How does an antibody grip a surface made largely of polar loops? This site on a CAP domain-containing protein from Streptomycetaceae offers serines, aspartates, histidines and backbone groups, interspersed with alanines, prolines and tyrosines. Water already suits the polar groups, so a binder has to replace the hydrogen bonds it disrupts while finding nonpolar surface to cover.

Target sequence: MAPKASAAPASGAVAEVLALVNQERAAVGCPALTLNAKLTAAAQSHSQDMAAHADMSHTGSDGSDPGQRITRAGYTWSTYGENVAYGYSSPAAVMEGWMNSPGHKRNILDCSFKEIGIGYAQPNHYWTQDFGAAR

Starting antibody Fv, heavy and light variable domains: VH: QVQLVQSGAEVRKPGASVKVSCKASGDTFNKFIISWVRQAPGQGLEWMGGIDLGDGETNYAQAFQGRVTITANESTSTAYMELSSLRSEDTAIYYCARRALYKPGFAYWGAGTLVTVSS VL: DIQMTQSPSTLSASIGDRVTITCRASEGINIFLAWYQQKPGKAPKLLIYKASNLDSGAPSRFSGSGSGTDFTLTISSLQPDDFATYYCQQLSIPPKTFGGGTKLEIK

In silico complex, binder last:
Amino acid sequence: MAPKASAAPASGAVAEVLALVNQERAAVGCPALTLNAKLTAAAQSHSQDMAAHADMSHTGSDGSDPGQRITRAGYTWSTYGENVAYGYSSPAAVMEGWMNSPGHKRNILDCSFKEIGIGYAQPNHYWTQDFGAAR
Amino acid sequence: QVQLVQSGAEVRKPGASVKVSCKASGDTFNKFIISWVRQAPGQGLEWMGGIDLGDGETNYAQAFQGRVTITANESTSTAYMELSSLRSEDTAIYYCARRALYKPGFAYWGAGTLVTVSS
Amino acid sequence: DIQMTQSPSTLSASIGDRVTITCRASEGINIFLAWYQQKPGKAPKLLIYKASNLDSGAPSRFSGSGSGTDFTLTISSLQPDDFATYYCQQLSIPPKTFGGGTKLEIK
């Protein structure tokens, strides 16, 4: 299917990324993350913004950083993290890419996070993970 | 107003390295990618690479892979481009460039840094 | 790397002419194409972003069109200030390559 910038992530892709994240966390003794609607709204909006501008970055087209986007979505965080990627056509592929990157891996394996939001947008397969712990 | 201020002209011998700086000012609440673009005398524009000031991630053009290193100091909003194993064909003006809010494309450019490589 | 081919490499035209410059990508880049104007001794100036959006600093006689692989920059009525070199750039996927340039000269 041709990529489109406006598509919301399929529930299967979000669920598969979450399952793979929690598989990796279980292997190191971290608690499983739960999907959070506010973090997912932030992650999805950022994936759509990156796809609309062909620009993979933690900085949104409006100049926002991840903490600002998460706060705008209504999540009151004590800590947060973000992973982004582009060009991976499946949940398994993007997870492999993140786990082979020390900085991204560090976010996935940070036991202090309790919740996650996951976004995905076309074209060019823009993925966002927003990690959080509520205040 | 956003400004990209580059370091001054450099002269080097073949085989040496050069490091050019680009300081962003006038805009303090976003960290867009800083790109490096060179232009040899009488030639076109050549994208070399860029760095995301938010996380330090870099991308390089294949032609420069292994010879270019792009780094940043986030606290000073300064990007650096280092080119090693210089040859005479590396004589060029080296620009830094950045996007504006809401639009892709390089709306902001430094004035350029002339690097001359001669024996 | 995505290759960007501009044509023509040199174009001679008279004041008042309508001119077109084309740019072709070696693979699809959607609408993620920018156009720049460069005068001797100066940094490039952004004219068009996302294939067809006029930058606020560019005159309205400039327009862009295209998507996918084929793109066009048009100057509706050539003015003396428009004699310069023009570059396209793809912004879809790094490396964010430029076209080879089109030098627009007075006839």

All structures and binding outcomes here are computed predictions, not measurements. Antibody residues are labelled heavy or light, and numbering runs sequentially along each chain rather than following an antibody scheme. Each variant is built on, and compared with, the best design so far, called the current lead.

## Variant 1: heavy F32M

With heavy F32M in place, the antibody is predicted to bind about as well as the starting design, which remains the lead. In CDR-H1, the phenylalanine rests against target T59 and S61, whereas methionine only grazes T59. The reduced contact has little apparent cost, suggesting that a flexible nonpolar side chain can stand in for the ring.

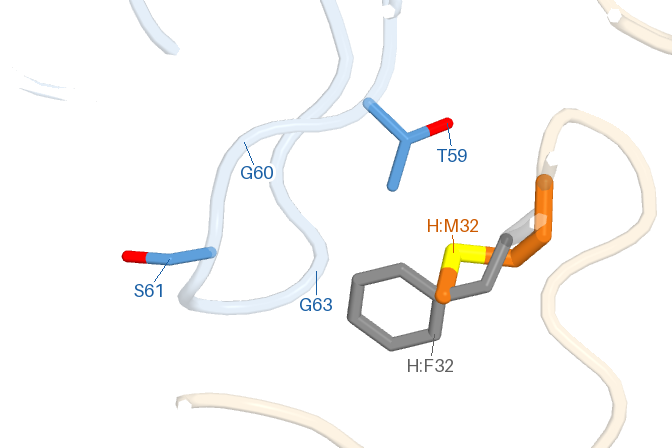
Heavy F32M, with the old side chain in gray, the new one in orange, and target T59, G60, S61 and G63 in blue. Each close-up shows one of several predicted models, with close polar atoms joined by dashes; the discussion ignores those that don't recur across predictions.

## Variant 2: light K50W

Predicted binding after light K50W is better than that of the current lead. The lysine in CDR-L2 hardly reaches target A52 and H53. Tryptophan lies against target H53, A2 and P3, and hydrogen bonds to the backbone of A52. Nearby, light F32 trades target H53 for P123, while light I31 and N53 gain contacts at the target's N-terminus.

An indole combines a broad face with a hydrogen bond donor, which probably suits a helix end offering both a histidine ring and a carbonyl. The mutation is carried forward.

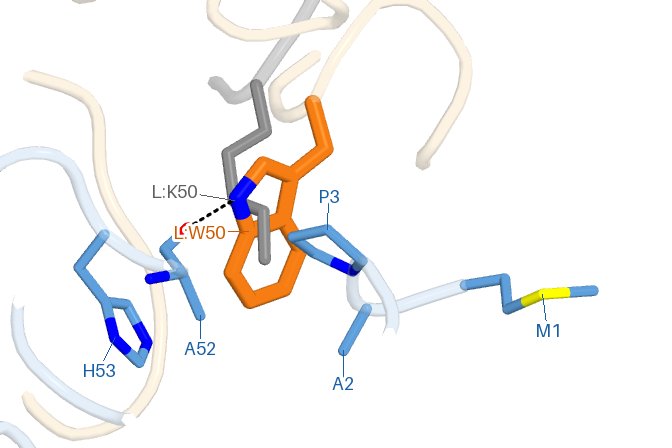
Light K50W beside target M1, A2, P3, A52 and H53.

## Variant 3: heavy G54W, light S92F and light I93K

In this model, heavy G54W, light S92F and light I93K together appear to improve binding. In CDR-H2, tryptophan covers target H58 and P66, where glycine makes no lasting contact. In CDR-L3, phenylalanine replaces the serine's hydrogen bond to target N124 with packing, while lysine, like the isoleucine before it, only brushes target Y86 and N124.

Elsewhere, heavy E57 gains a hydrogen bond to target H104, heavy D52 loses one to target S57, and light F32 regains target H53. Added aromatic surface is a plausible explanation, but no single mutation can be credited. All three enter the lead.

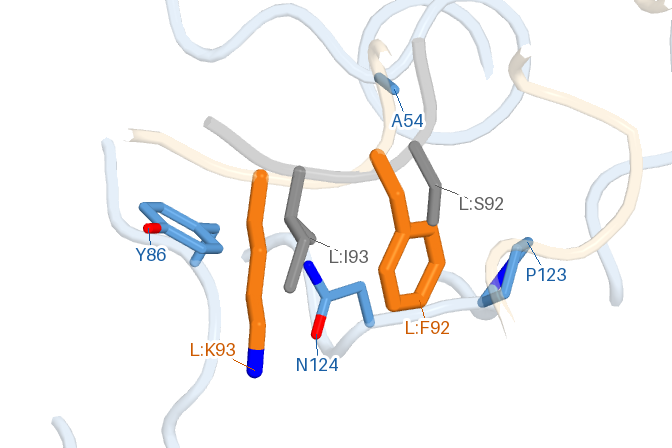
Light S92F and I93K with target A54, Y86, P123 and N124.

## Variant 4: heavy L101P

With heavy L101P, the antibody is expected to bind about the same, so the lead keeps leucine. That CDR-H3 leucine leans on target D62, while proline only skims target S61. Heavy F32 picks up target G63, and several light chain contacts with target A2 and P3 disappear. The contacts do not readily explain why these losses are tolerated.

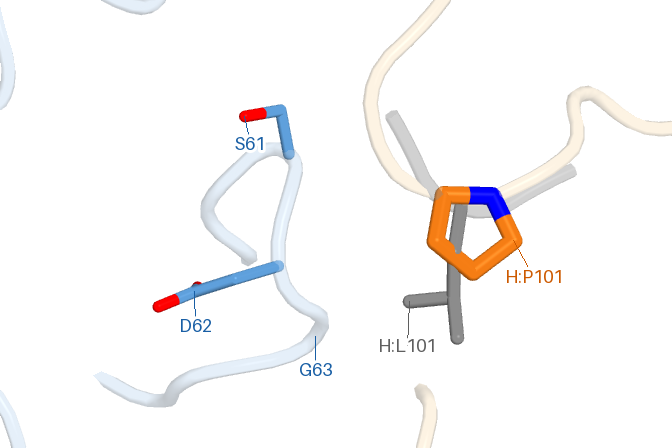
Heavy L101P near target S61, D62 and G63.

## Variant 5: heavy E57D

Computed binding after heavy E57D is on par with that of the current lead, which stays as it is. The CDR-H2 glutamate hydrogen bonds to target H104. Aspartate keeps the charge but is one carbon shorter and scarcely reaches the histidine. This bond probably contributes little, as is common when water can take over for a lost partner.

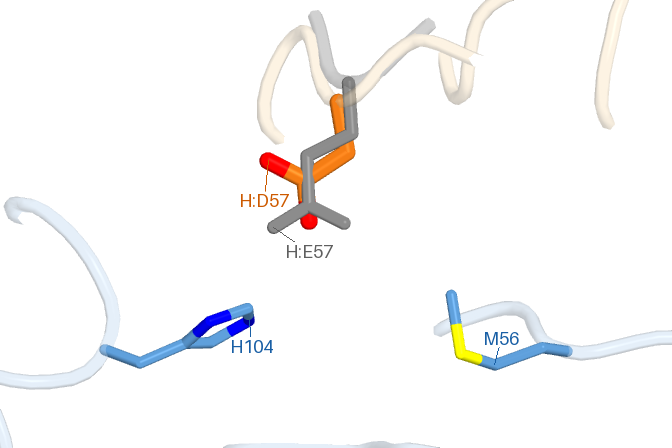
Heavy E57D with target M56 and H104.

## Variant 6: light P94L

In the model, light P94L leaves the antibody better at binding the target. Both residues pack from CDR-L3 against target Y86, but leucine adds a hydrogen bond to it through its own backbone. Heavy I33 also gains contact with target S57, and light K93 with target N124.

Proline lacks an amide hydrogen and restricts the main chain, so replacing it may free the backbone to bond while leucine preserves the nonpolar contact. This variant becomes the lead.

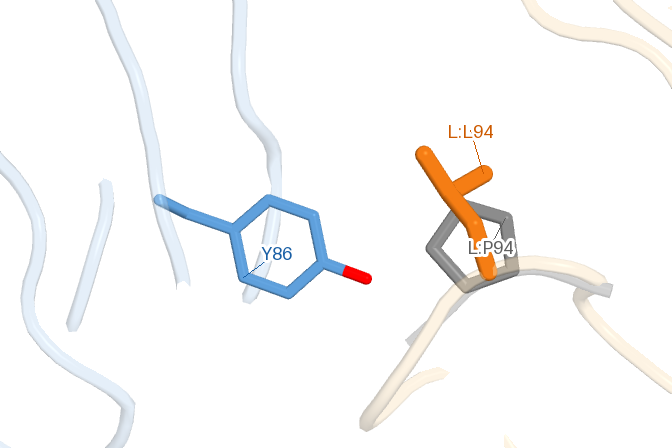
Light P94L next to target Y86.

## Variant 7: heavy P104F

With heavy P104F in place, the antibody is predicted to bind far worse, and the mutation is dropped. This CDR-H3 proline makes only marginal contact with target H53. The variant cannot be placed reliably on the target, so its contacts are unknown. Proline may be shaping the loop, or there may be no room for a phenyl ring.

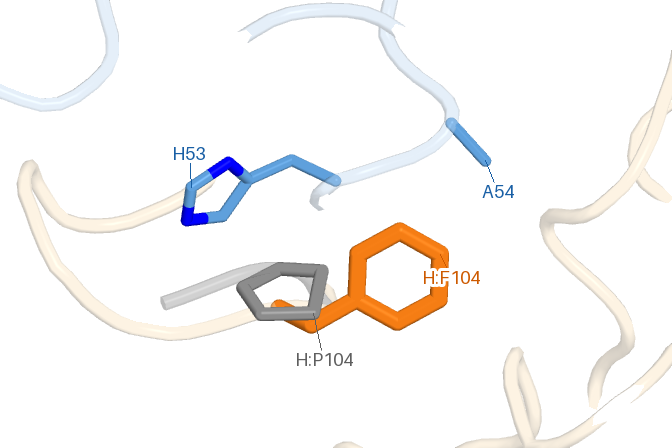
Heavy P104F laid onto the earlier design's pose, with target H53 and A54.

## Variant 8: light F32E

Modelled binding after light F32E is far worse than that of the current lead. The CDR-L1 phenylalanine spans target A52, H53, A54 and P123, whereas glutamate yields no trustworthy arrangement of the complex. A carboxylate is costly to strip of water, and this largely nonpolar patch probably offers little in return. Phenylalanine stays.

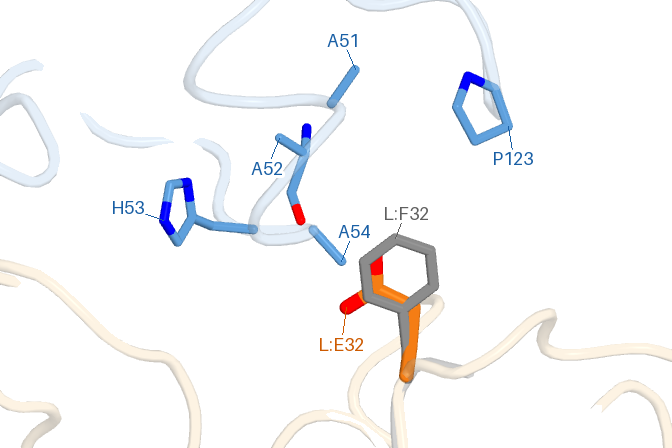
Light F32E overlaid on the earlier design's pose, with target A51, A52, H53, A54 and P123.

## Variant 9: heavy Y102G

In this model, heavy Y102G appears to weaken binding greatly, and it is not kept. The backbone hydrogen bond between this CDR-H3 position and target S61 survives, but the tyrosine's packing against target D62 is gone. Heavy R99 and L101 also lose their packing on target S61 and D62 respectively, and light W50 loses its bond to target A52. Glycine removes bulk and adds flexibility, either of which could unsettle neighbouring contacts.

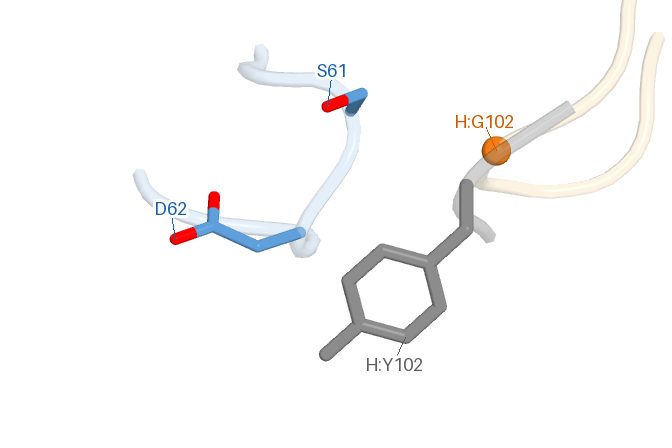
Heavy Y102G beside target S61 and D62.

## Variant 10: light K96F

With light K96F, the antibody is expected to bind far worse, so lysine is retained. From CDR-L3, the lysine hydrogen bonds to the backbone of target A54. Phenylalanine has no side chain donor, and the variant gives no dependable binding geometry. The missing bond, the lost charge or the ring's bulk could each be responsible.

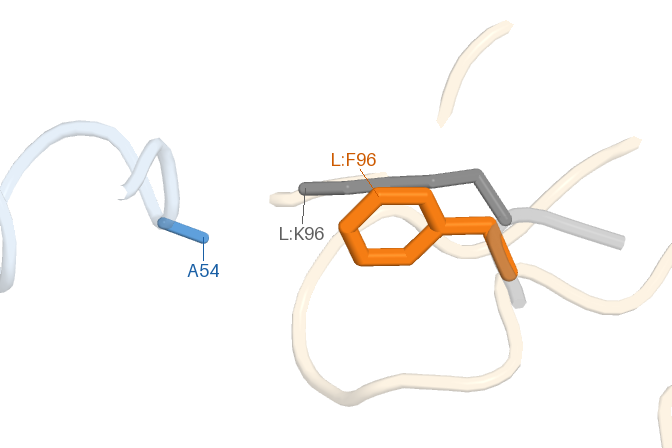
Light K96F laid onto the earlier design's pose, next to target A54.

## Variant 11: light L94K

Predicted binding after light L94K is worse than that of the current lead, which keeps leucine. Lysine preserves the backbone hydrogen bond to target Y86 but no longer packs against it, and a new contact between heavy P104 and target H53 does not compensate. Proline supplies the packing and lysine the bond, so leucine probably outperforms both by supplying the two together.

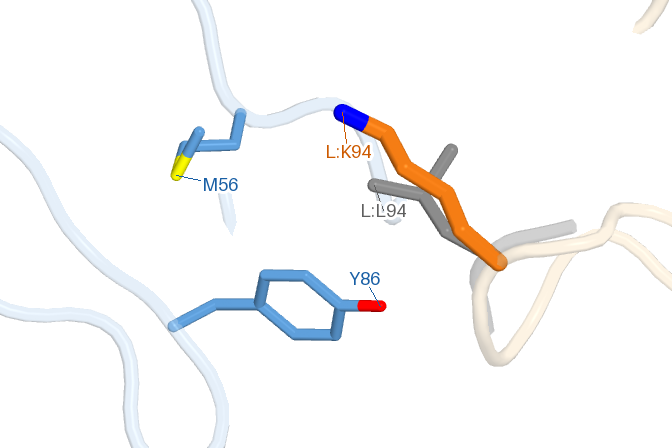
Light L94K with target M56 and Y86.

## Variant 12: light K93R

In the model, light K93R leaves binding no better or worse, and the lead is unchanged. Lysine lies along target N124, whereas arginine turns to target Y86. Heavy Y102 and P104 gain contacts with target S61 and H53 respectively. The two long, positive side chains seem interchangeable here, and extra contacts need not mean a better design.

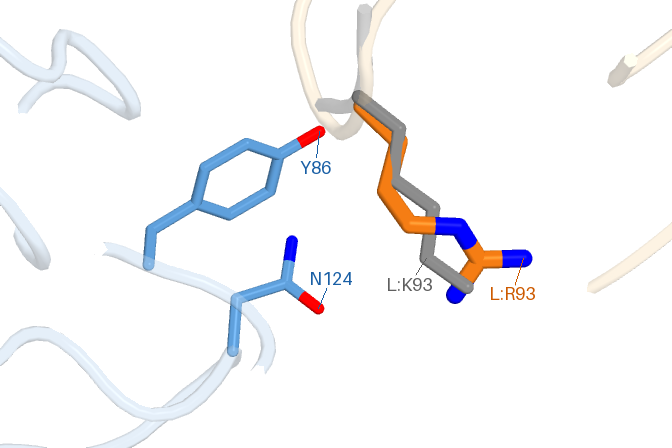
Light K93R near target Y86 and N124.

## Variant 13: light K96I

With light K96I in place, the antibody is predicted to bind far worse, and the variant is set aside. The hydrogen bond to the target A54 backbone disappears, and isoleucine finds no lasting contact in its place. Since both isoleucine and the larger phenylalanine fare badly, loss of the lysine's charged donor is a likelier cause than ring bulk alone.

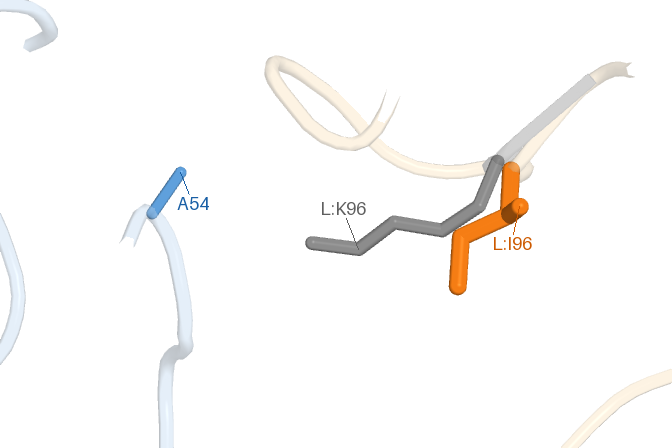
Light K96I beside target A54.

## Variant 14: heavy Y102L

Computed binding after heavy Y102L roughly matches that of the current lead, so tyrosine stays. Leucine keeps both the backbone bond to target S61 and the packing against target D62. Set beside the glycine result, this suggests that the position needs enough side chain to pack, but not necessarily a ring or a hydroxyl.

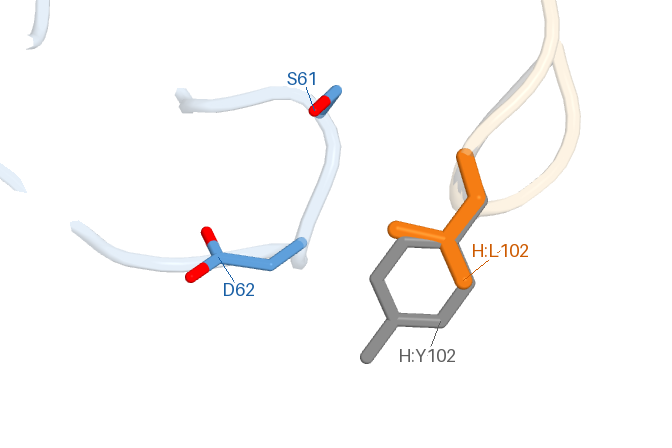
Heavy Y102L with target S61 and D62.

## Variant 15: heavy F32Q

In this model, heavy F32Q appears to make binding worse, and it is not adopted. Phenylalanine sits against target T59, while glutamine makes only glancing contact with T59 and G60. Methionine loses packing too, yet is tolerated in the starting design, so contacts alone do not separate the two. Glutamine's polarity may be the problem, although the surrounding designs also differ.

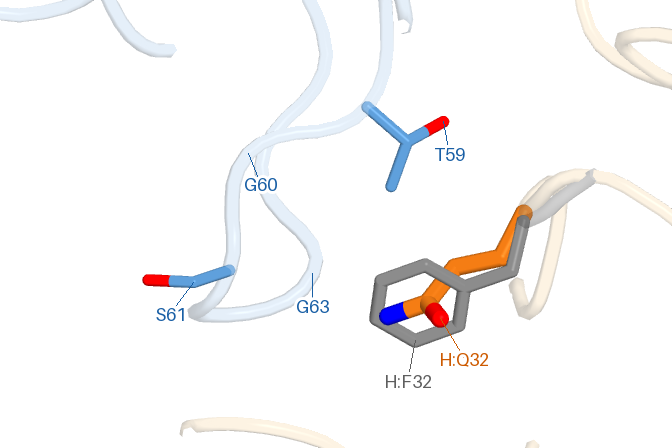
Heavy F32Q near target T59, G60, S61 and G63.

## Variant 16: heavy D52V, heavy E57L and light F92Y

With heavy D52V, heavy E57L and light F92Y combined, the antibody is expected to bind far worse, and none is kept. In the lead, heavy D52 hydrogen bonds to the backbone of target H58, and heavy E57 lightly touches target H104. Light F92 covers target P123 and N124 and bonds to N124 through its backbone.

The variant has no reliable placement to compare. Removing two carboxylates from CDR-H2 may disrupt its polar contacts, or the added hydroxyl may fit poorly, but these effects cannot be separated.

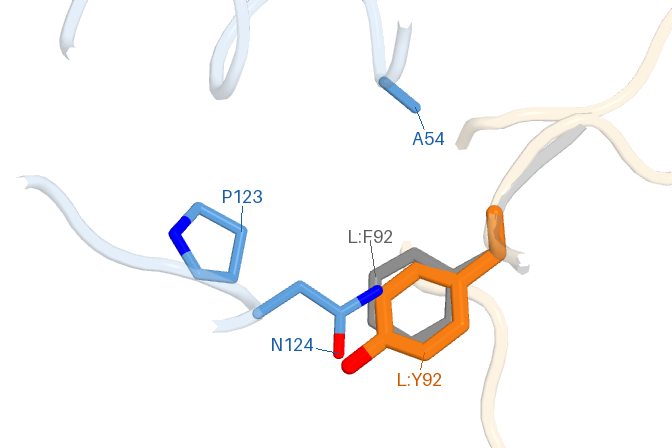
Light F92Y overlaid on the earlier design's pose, with target A54, P123 and N124.

## The resulting design

The best design is variant 6, predicted to bind far better than the start and with a confidently modelled interface. It carries heavy G54W and light K50W, S92F, I93K and P94L.

Final sequence: VH: QVQLVQSGAEVRKPGASVKVSCKASGDTFNKFIISWVRQAPGQGLEWMGGIDLWDGETNYAQAFQGRVTITANESTSTAYMELSSLRSEDTAIYYCARRALYKPGFAYWGAGTLVTVSS VL: DIQMTQSPSTLSASIGDRVTITCRASEGINIFLAWYQQKPGKAPKLLIYWASNLDSGAPSRFSGSGSGTDFTLTISSLQPDDFATYYCQQLFKLPKTFGGGTKLEIK

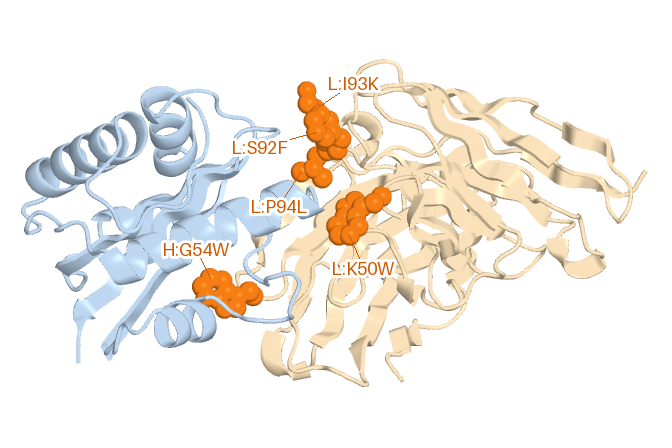
The whole final complex, with the target in pale blue, the antibody in pale orange and side chains that differ from the start as orange spheres.

The predictions favor aromatic or other nonpolar side chains over the target's rings and alanines. Light F32 and W50 cover the patch around target H53, and light L94 meets target Y86 with both side chain and backbone. Heavy W54, on target H58, P66 and Y80, and light F92, on target P123 and N124, fit this pattern, though their benefit is seen only jointly with light K93.

They also favor well-placed polar groups, most clearly a lysine at light 96 reaching the target A54 backbone. Heavy D52 and D55 bond to target H58, and heavy R99 forms a salt bridge with target D55, but none of these is tested alone. Heavy 102 appears to need enough bulk to reach target D62, and heavy 32 a nonpolar side chain, while heavy 57 and light 93 accept swaps that preserve charge.

The changes to avoid, by these predictions, are charged replacements at light 32 or 94, hydrophobic ones at light 96, glutamine at heavy 32, glycine at heavy 102, and a bulky ring in place of heavy P104.